Tuning an antibody Fv against a YchJ-like protein

The target is a YchJ-like middle NTF2-like domain-containing protein from Gammaproteobacteria, and the sequence used here may be just one domain of it. Its binding site combines a loop, several strands and part of a helix. No binder described here has been made or tested: all structures and binding effects are predictions.

Target sequence: MLKEVYCPCTQERLYHNCCQPYHNYTKRPNSAEQLMRSRYSAYALNLIDYIIKTWDPSTCPHFSTNKTHNTQWVKLIINRSWENKATHEAFVDFDAFYEQEGQMHRMHEISRFTKKDGGWLYLDGKVS

Starting heavy and light variable domains: VH: EVQLVQSGAEVKKPGESLKISCKGSGYDFLNSRVGWVRQMPGKGLEWMGVILPGSDNTRYSPSFQGQVTISADKSISTAYLQWSSLKASDTAMYYCARLPLVPSFGFPYDEEEVWGKGTTVTVSS VL: QSVLTQPPSASGTPGQRVTISCSGSSSFDIFIDLYWYQQLPGTAPKLFIYRGDERPSGVPDRFSGSKSGTSASLAISGLRSEDEADYYCAARPFSSGPGVFGTGTKVTVL

Predicted structure:
């Protein structure tokens, strides 16, 4: 295990001190923002098991193909996060940047998360 | 070509059971939602419920919760709408619709929403 | 669930612009998408507008959608006789849950 690799979600902290504990299941995210960062890093590292296990089963797609996992994610900016404690929902507004054909592209999403059995799960998102 | 083929018209008596079908082809059945919509004679459209066949997850509109059962058979790409005991007020046209998944990382929005031609259900004593 | 209210009817002559309103009981949640459907007599509904203002392939650009606050609208410019139909707005949540249809508007071409 290389301890010198930066975590995709920040590019400022080493992976082993950032998202790796979530990806190897030694820690659970305590907030939707932590979960969102760990899921972004999982997408960047193609960690499909983590993506599925952190997805609410009611909305989780069936992962029978690999055709959607080649995106080169290069940067994440979290704009805002908030929680509605009455509904056990939380939200993260972020921009994710990917490189394609030598050009930078931006994807914006407001993600929604639900808290079940003491853990956060990704429910859905509004992409723009 | 994406297609939804619904089962044929039904004439039933109150108290009888019924299961109508919606067979999909030409798309990834497991990664699309199937919605059921009622249209009573001369009335508007009502969402009844939605199923995601890949997970068998089903959600109902409040007025239909406990009134019908929505299910899917993944092996034949078919969704079902089922009543255990029909009422005269169940007389209606029933449509199924293929709804794309909500977009997220790696799962782009699919613009092809497709509707079946409908199944007429008549319940009369 | 909230009711989406539409006028029961709207009319125009060929070439005119017809606008159909769709009002919710409260402000539209940013986690809800708005849709418009055309239903020709005796046929299944057809999606004409999604995400408030986008058109699927094959829908003429004379159909346009907009939303503001607690309301949305569908505009039909250059009205044609084939546009005579019932039109429904719908609100569908982000999640896989079912949506809510509007009350419907019958458009008549005079």

Numbering runs sequentially along each chain, not by an antibody scheme. At the start, heavy CDR-H1 and CDR-H2 meet the target loop from P57 to H62, CDR-H3 reaches an aromatic cluster around target Y43, and the light chain lies against the strands. Each variant is built on the current lead, the best design so far, and compared with it.

Variant 1. Carrying V to T at heavy position 102 and F to S at light position 94, the binder is predicted to bind better than the starting design. Light F94 lay against target D124, G125 and K126. The serine instead hydrogen-bonds to D124, and light D33 gains a salt bridge with target K126. Heavy 102 only grazes the target before and after. A small polar residue plausibly suits this charged patch better than a ring, though neither mutation is tested alone. Both are carried forward.

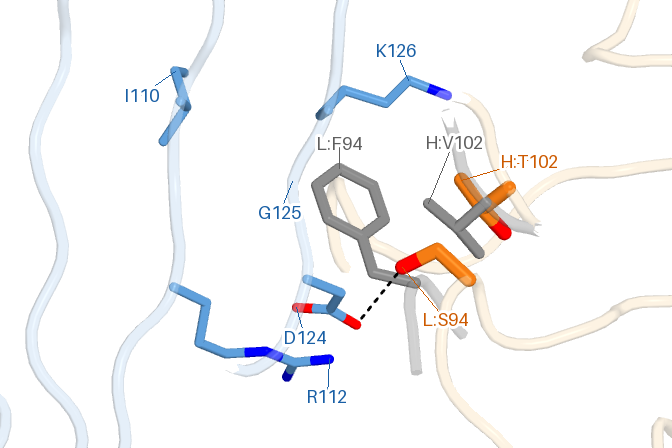
Light F94S and heavy V102T near target D124, G125 and K126, with old side chains gray, new ones orange and target residues blue. Only one of the repeated predictions is pictured each time, with dashes for its possible hydrogen bonds; the text counts only contacts that most of the models share.

Variant 2. With F to Y at light position 31, predicted affinity is far lower than the current lead's. This CDR-L1 phenylalanine rests against target F91, R112, D124 and G125. The tyrosine variant cannot be placed reliably, so its contacts are unknown, but the spot may have no room for an added hydroxyl.

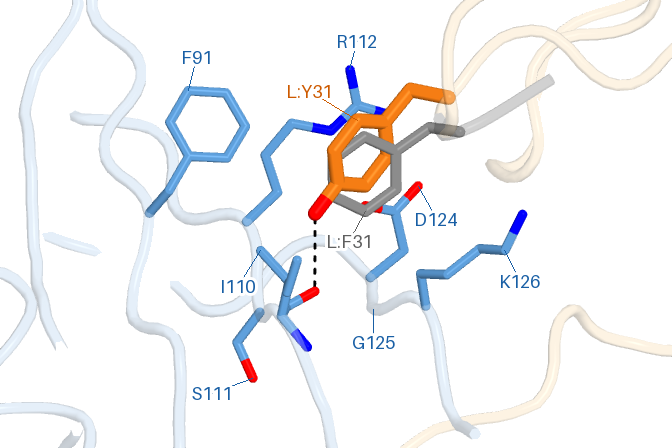
Light F31Y with target F91, I110, R112, D124 and G125.

Variant 3. N to D at heavy position 31 seems to hurt predicted binding. The asparagine, in CDR-H1, touches target P61 and H62 and hydrogen-bonds to the H62 backbone. The variant's pose is uncertain. Aspartate is similar in shape but is charged and lacks the amide's hydrogen-bond donor, and either difference could matter here.

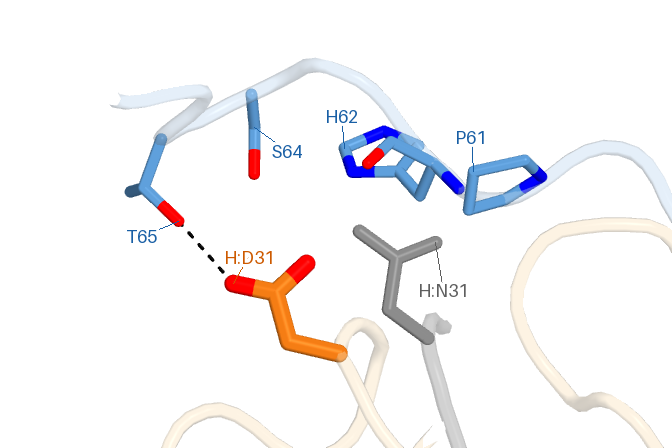
Heavy N31D beside target P61 and H62.

Variant 4. If you change S to G at light position 95, predicted binding goes down. The backbone hydrogen bond from this CDR-L3 residue to target D124 disappears, leaving only faint contact with D124 and T59. Light S94 also loses its bond to D124, and heavy F105 loses contact with target A96. Glycine's flexibility may loosen the loop.

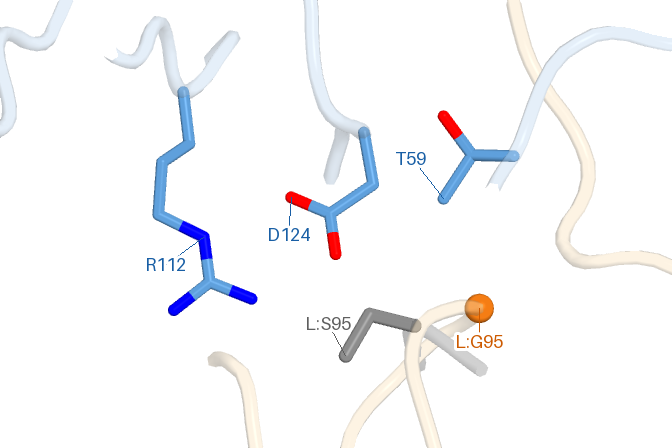
Light S95G with target T59, R112 and D124.

Variant 5. The variant with P to S at heavy position 103 and R to Y at light position 92 looks like a far worse binder in the prediction. Heavy P103 only brushes target G125 and V127, and light R92 has no consistent target contact. With no dependable pose for the variant, contacts do not explain the drop, and the two mutations cannot be separated here.

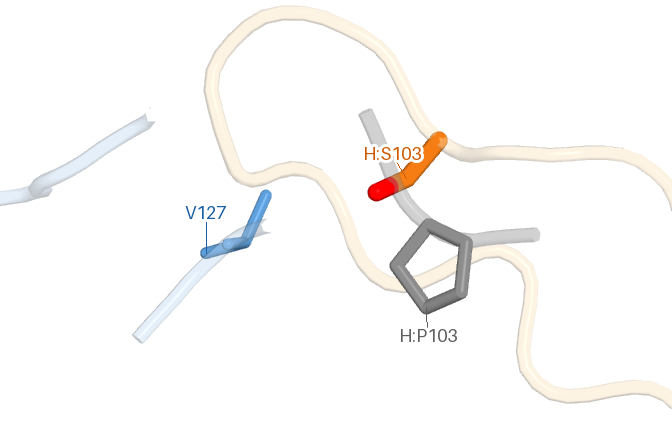
Heavy P103S near target V127.

Variant 6. Carrying S to Y at light position 95, the binder is predicted to bind worse than the current lead. The tyrosine lies against target R112 and L123, but the backbone hydrogen bond to D124 is gone. Since glycine also fares worse, serine may offer a useful balance of small size and backbone restraint.

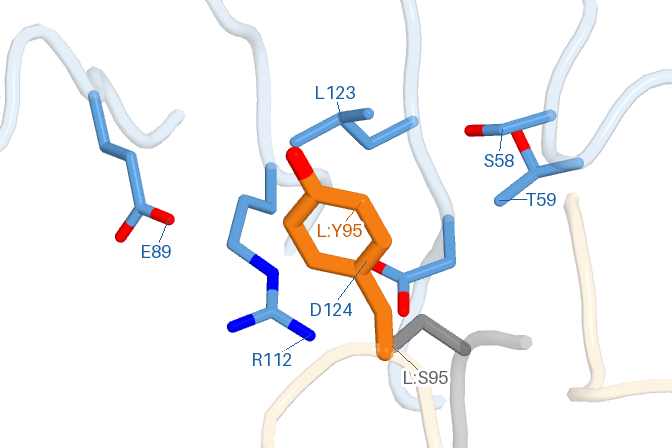
Light S95Y with target R112, L123 and D124.

Variant 7. For F to L at light position 31, computed affinity is far lower. No trustworthy pose replaces the ring's contacts with target F91, R112, D124 and G125. Leucine is hydrophobic but branched, so this result and the tyrosine result suggest a need for a flat, nonpolar ring.

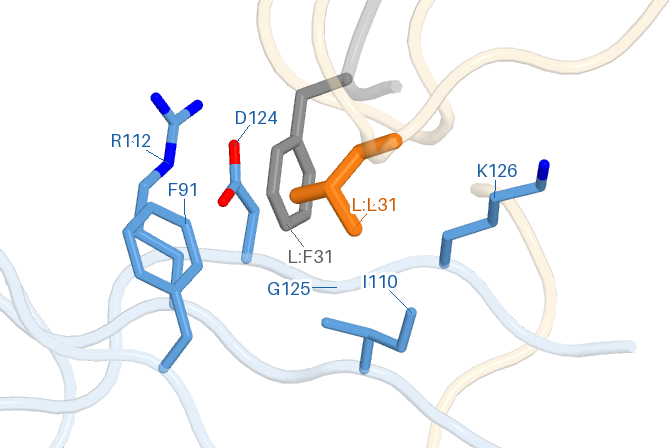
Light F31L with target F91, R112, D124 and G125.

Variant 8. S to L at heavy position 55 seems to hurt predicted binding badly. This CDR-H2 serine hydrogen-bonds to the backbone of target P57. Leucine has no hydroxyl and may crowd the target loop, although the variant's placement is too uncertain to show that.

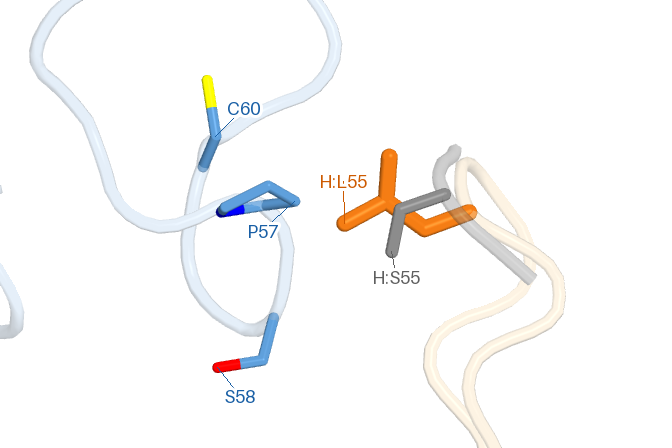
Heavy S55L beside target P57, S58 and C60.

Variant 9. If you change S to W at heavy position 55 and P to L at heavy position 103, predicted binding falls sharply. The serine's bond to target P57 and the proline's slight contact with target G125 and V127 give way to an unreliable pose. Bulk at 55 may again be a problem, but either mutation could be responsible.

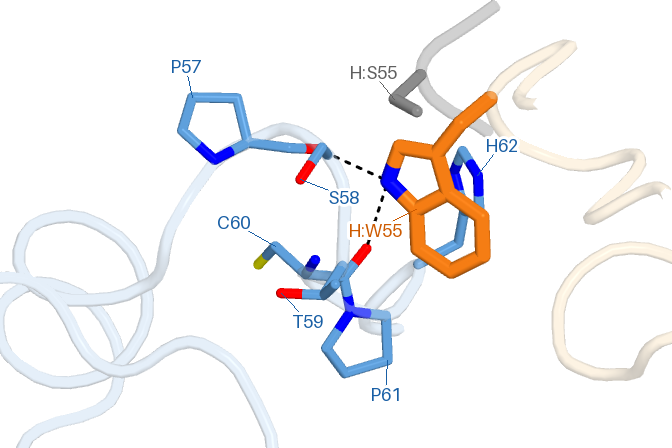
Heavy S55W beside the target loop from P57 to H62.

Variant 10. The variant with L to F at heavy position 30 looks like a worse binder in the model. Both side chains lean on target H62, so the larger ring finds no new partner. The contacts do not account for the decline.

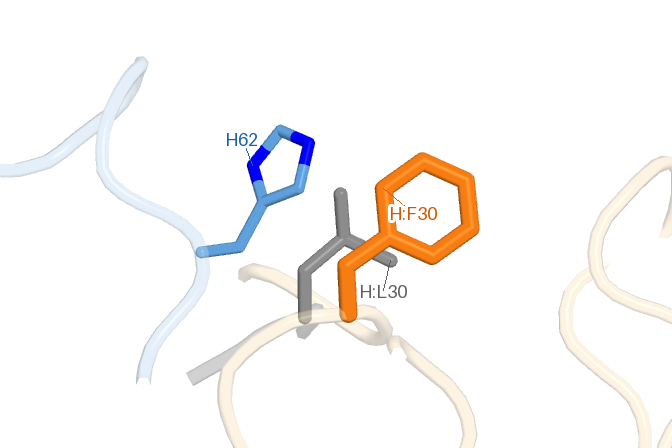
Heavy L30F next to target H62.

Variant 11. Carrying Y to G at heavy position 109, the binder is predicted to bind better than the current lead. Neither residue makes lasting contact with the target, and heavy L101 loses its contact with target P61, so contacts do not explain the gain. Glycine may let CDR-H3 settle into a more suitable shape. This variant becomes the current lead.

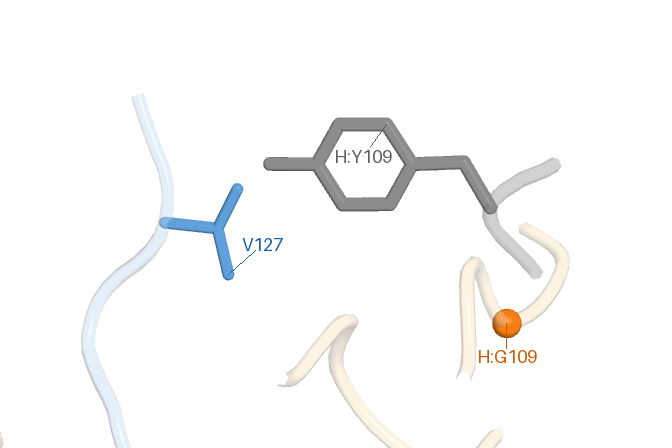
Heavy Y109G with target V127.

Variant 12. With G to A at heavy position 106 and F to L at light position 31, expected affinity is far lower. The alanine presses against target Y43, which glycine only skimmed. Heavy F105 loses a backbone hydrogen bond to Y43, while heavy L101 regains target P61. The new light leucine keeps target F91 and R112 but loses D124 and G125. That mutation was already very costly alone, so the alanine's effect remains unknown.

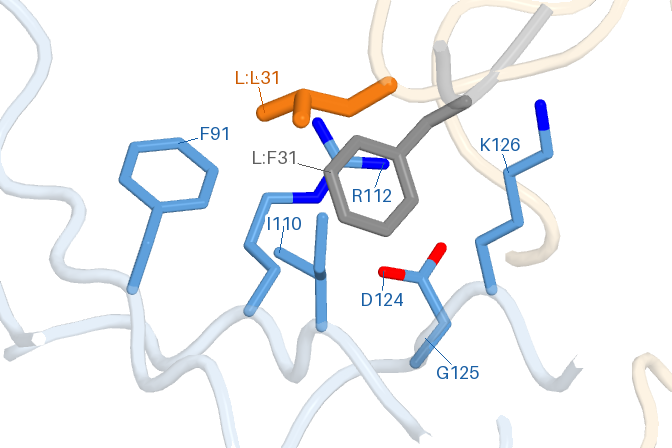
Light F31L with target F91, R112, D124 and G125.

Variant 13. S to Y at light position 95, now on the newer lead, seems to hurt predicted binding. Here the serine only grazes target T59, R112 and D124, whereas the tyrosine sits against D124. No hydrogen bond is lost this time, so a poor fit of the bulky ring may better explain both tyrosine results.

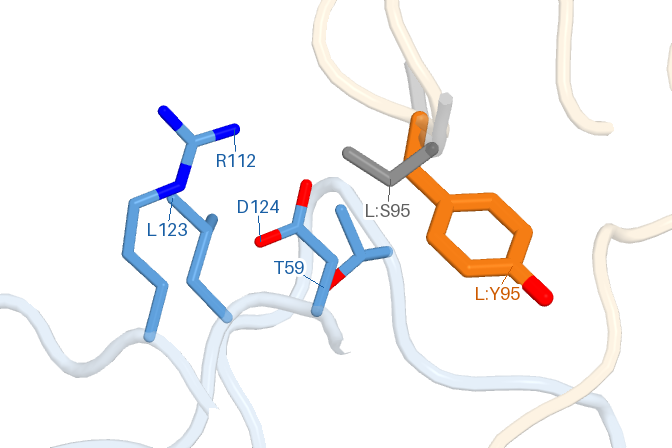
Light S95Y with target T59, R112 and D124.

Variant 14. If you change F to I at heavy position 107, predicted binding goes up. The phenylalanine contacted target Y43, W55, P61, F63 and H69, while isoleucine keeps only W55 and P61. However, heavy S104 gains a hydrogen bond to target Y122 and contact with G125. Heavy F105 reaches target M36, though it loses its backbone bond to Y43. The smaller side chain probably lets its CDR-H3 neighbors seat better. This variant becomes the current lead.

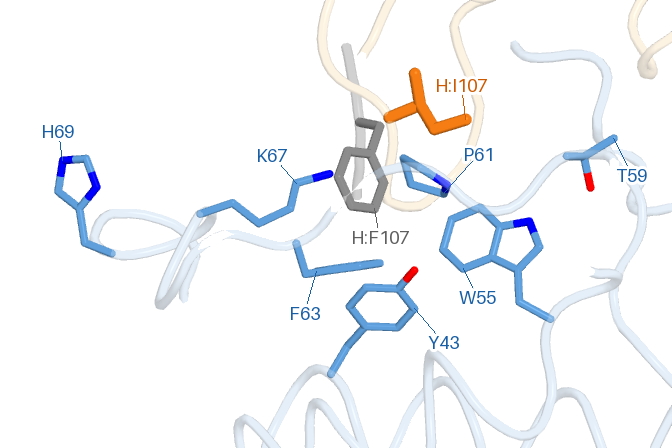
Heavy F107I with target Y43, W55, P61, F63 and H69.

Variant 15. The variant with I to F at heavy position 107 and D to S at light position 33 looks like a far worse binder in the prediction. The ring recovers its earlier contacts, and heavy L52 meets target T59. Heavy S104 now merely touches target Y122 and leaves G125, and heavy F105 loses target M36. Light 33 loses its salt bridge to target K126. Undoing the previous gain presumably costs something, and the missing charge pair probably adds to it.

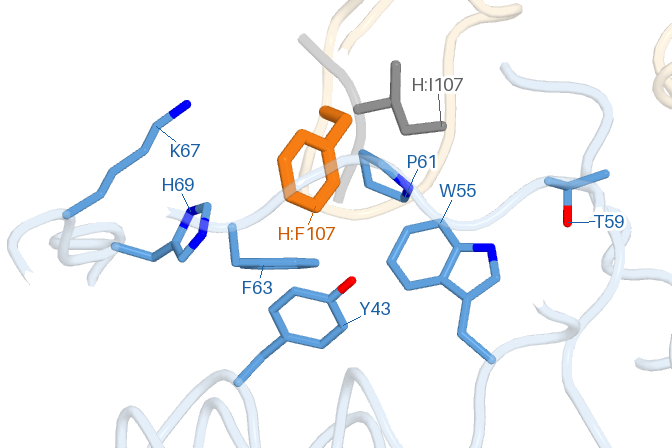
Heavy I107F with target Y43, W55, P61, F63 and H69.

Variant 16. Carrying P to S at heavy position 103 alone, the binder is predicted to bind far worse. The proline hardly touched target G125 and V127, whereas the serine lies against target W55. Heavy S104 leaves target Y122 and G125 to bond with E109, and heavy F105 loses its backbone bond to that glutamate. Proline's rigidity likely holds CDR-H3 in shape, which also fits both earlier double mutants at this position.

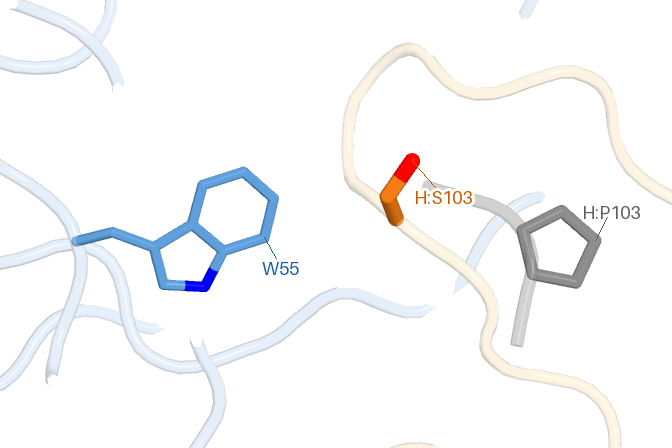
Heavy P103S near target W55, with the old binder laid onto the new pose.

Variant 17. For F to G at light position 31, predicted affinity is far lower. Glycine removes the ring that contacted target F91, I110, R112, D124 and G125, and no credible pose emerges. As with tyrosine and leucine, the likely cause is the loss of a closely fitting anchor.

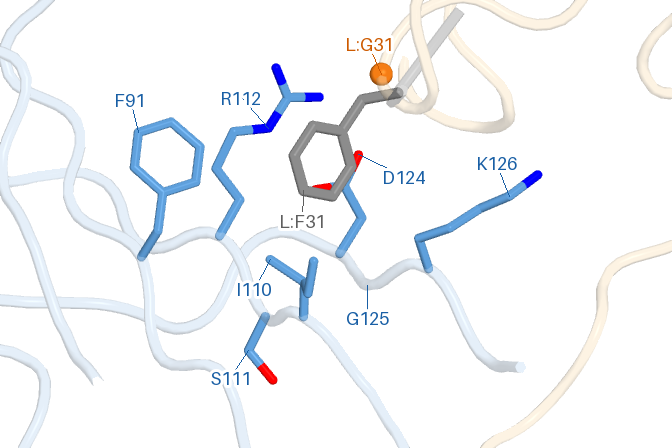
Light F31G with target F91, I110, R112, D124 and G125, the variant laid onto the earlier design's pose.

The best design overall is variant 14, which carries heavy V102T, F107I and Y109G together with light F94S. It is predicted to bind far better than the starting design, with moderate confidence in the modelled interface.

Final sequence: VH: EVQLVQSGAEVKKPGESLKISCKGSGYDFLNSRVGWVRQMPGKGLEWMGVILPGSDNTRYSPSFQGQVTISADKSISTAYLQWSSLKASDTAMYYCARLPLTPSFGIPGDEEEVWGKGTTVTVSS VL: QSVLTQPPSASGTPGQRVTISCSGSSSFDIFIDLYWYQQLPGTAPKLFIYRGDERPSGVPDRFSGSKSGTSASLAISGLRSEDEADYYCAARPSSSGPGVFGTGTKVTVL

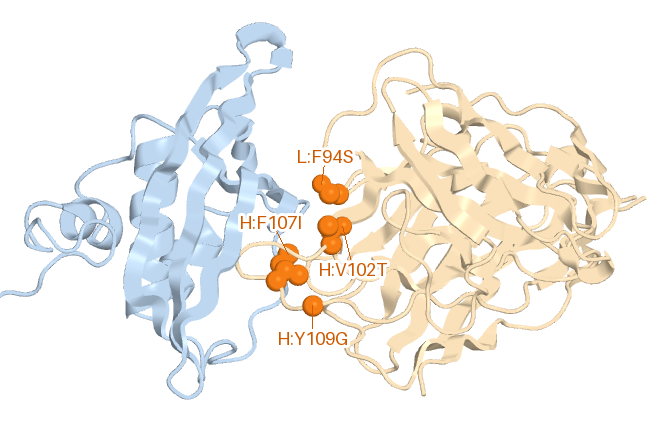
The whole final complex, with the target pale blue, the binder pale orange and side chains that differ from the start as orange spheres.

The predictions favor two aromatic anchors. Light F31 covers the target strands around F91 and I110, and every replacement tried fares far worse. Heavy F105, never mutated, nestles among target M36, Y40, Y43, W73, F94 and M107. Around it, the models prefer a rigid proline at heavy 103, a compact hydrophobic isoleucine at heavy 107 against target W55 and P61, and glycine at heavy 109.

At the target's charged patch, they favor small polar serines at light 94 and 95 facing D124, and an acidic light D33 facing K126. Along the target loop, they favor leucine at heavy 30 and neutral asparagine at heavy 31 beside H62, and a small serine at heavy 55. Avoid bulk at heavy 55 and light 95, and avoid loosening heavy 103 or light 95. A larger side chain that touches more of this target does not necessarily improve predicted binding.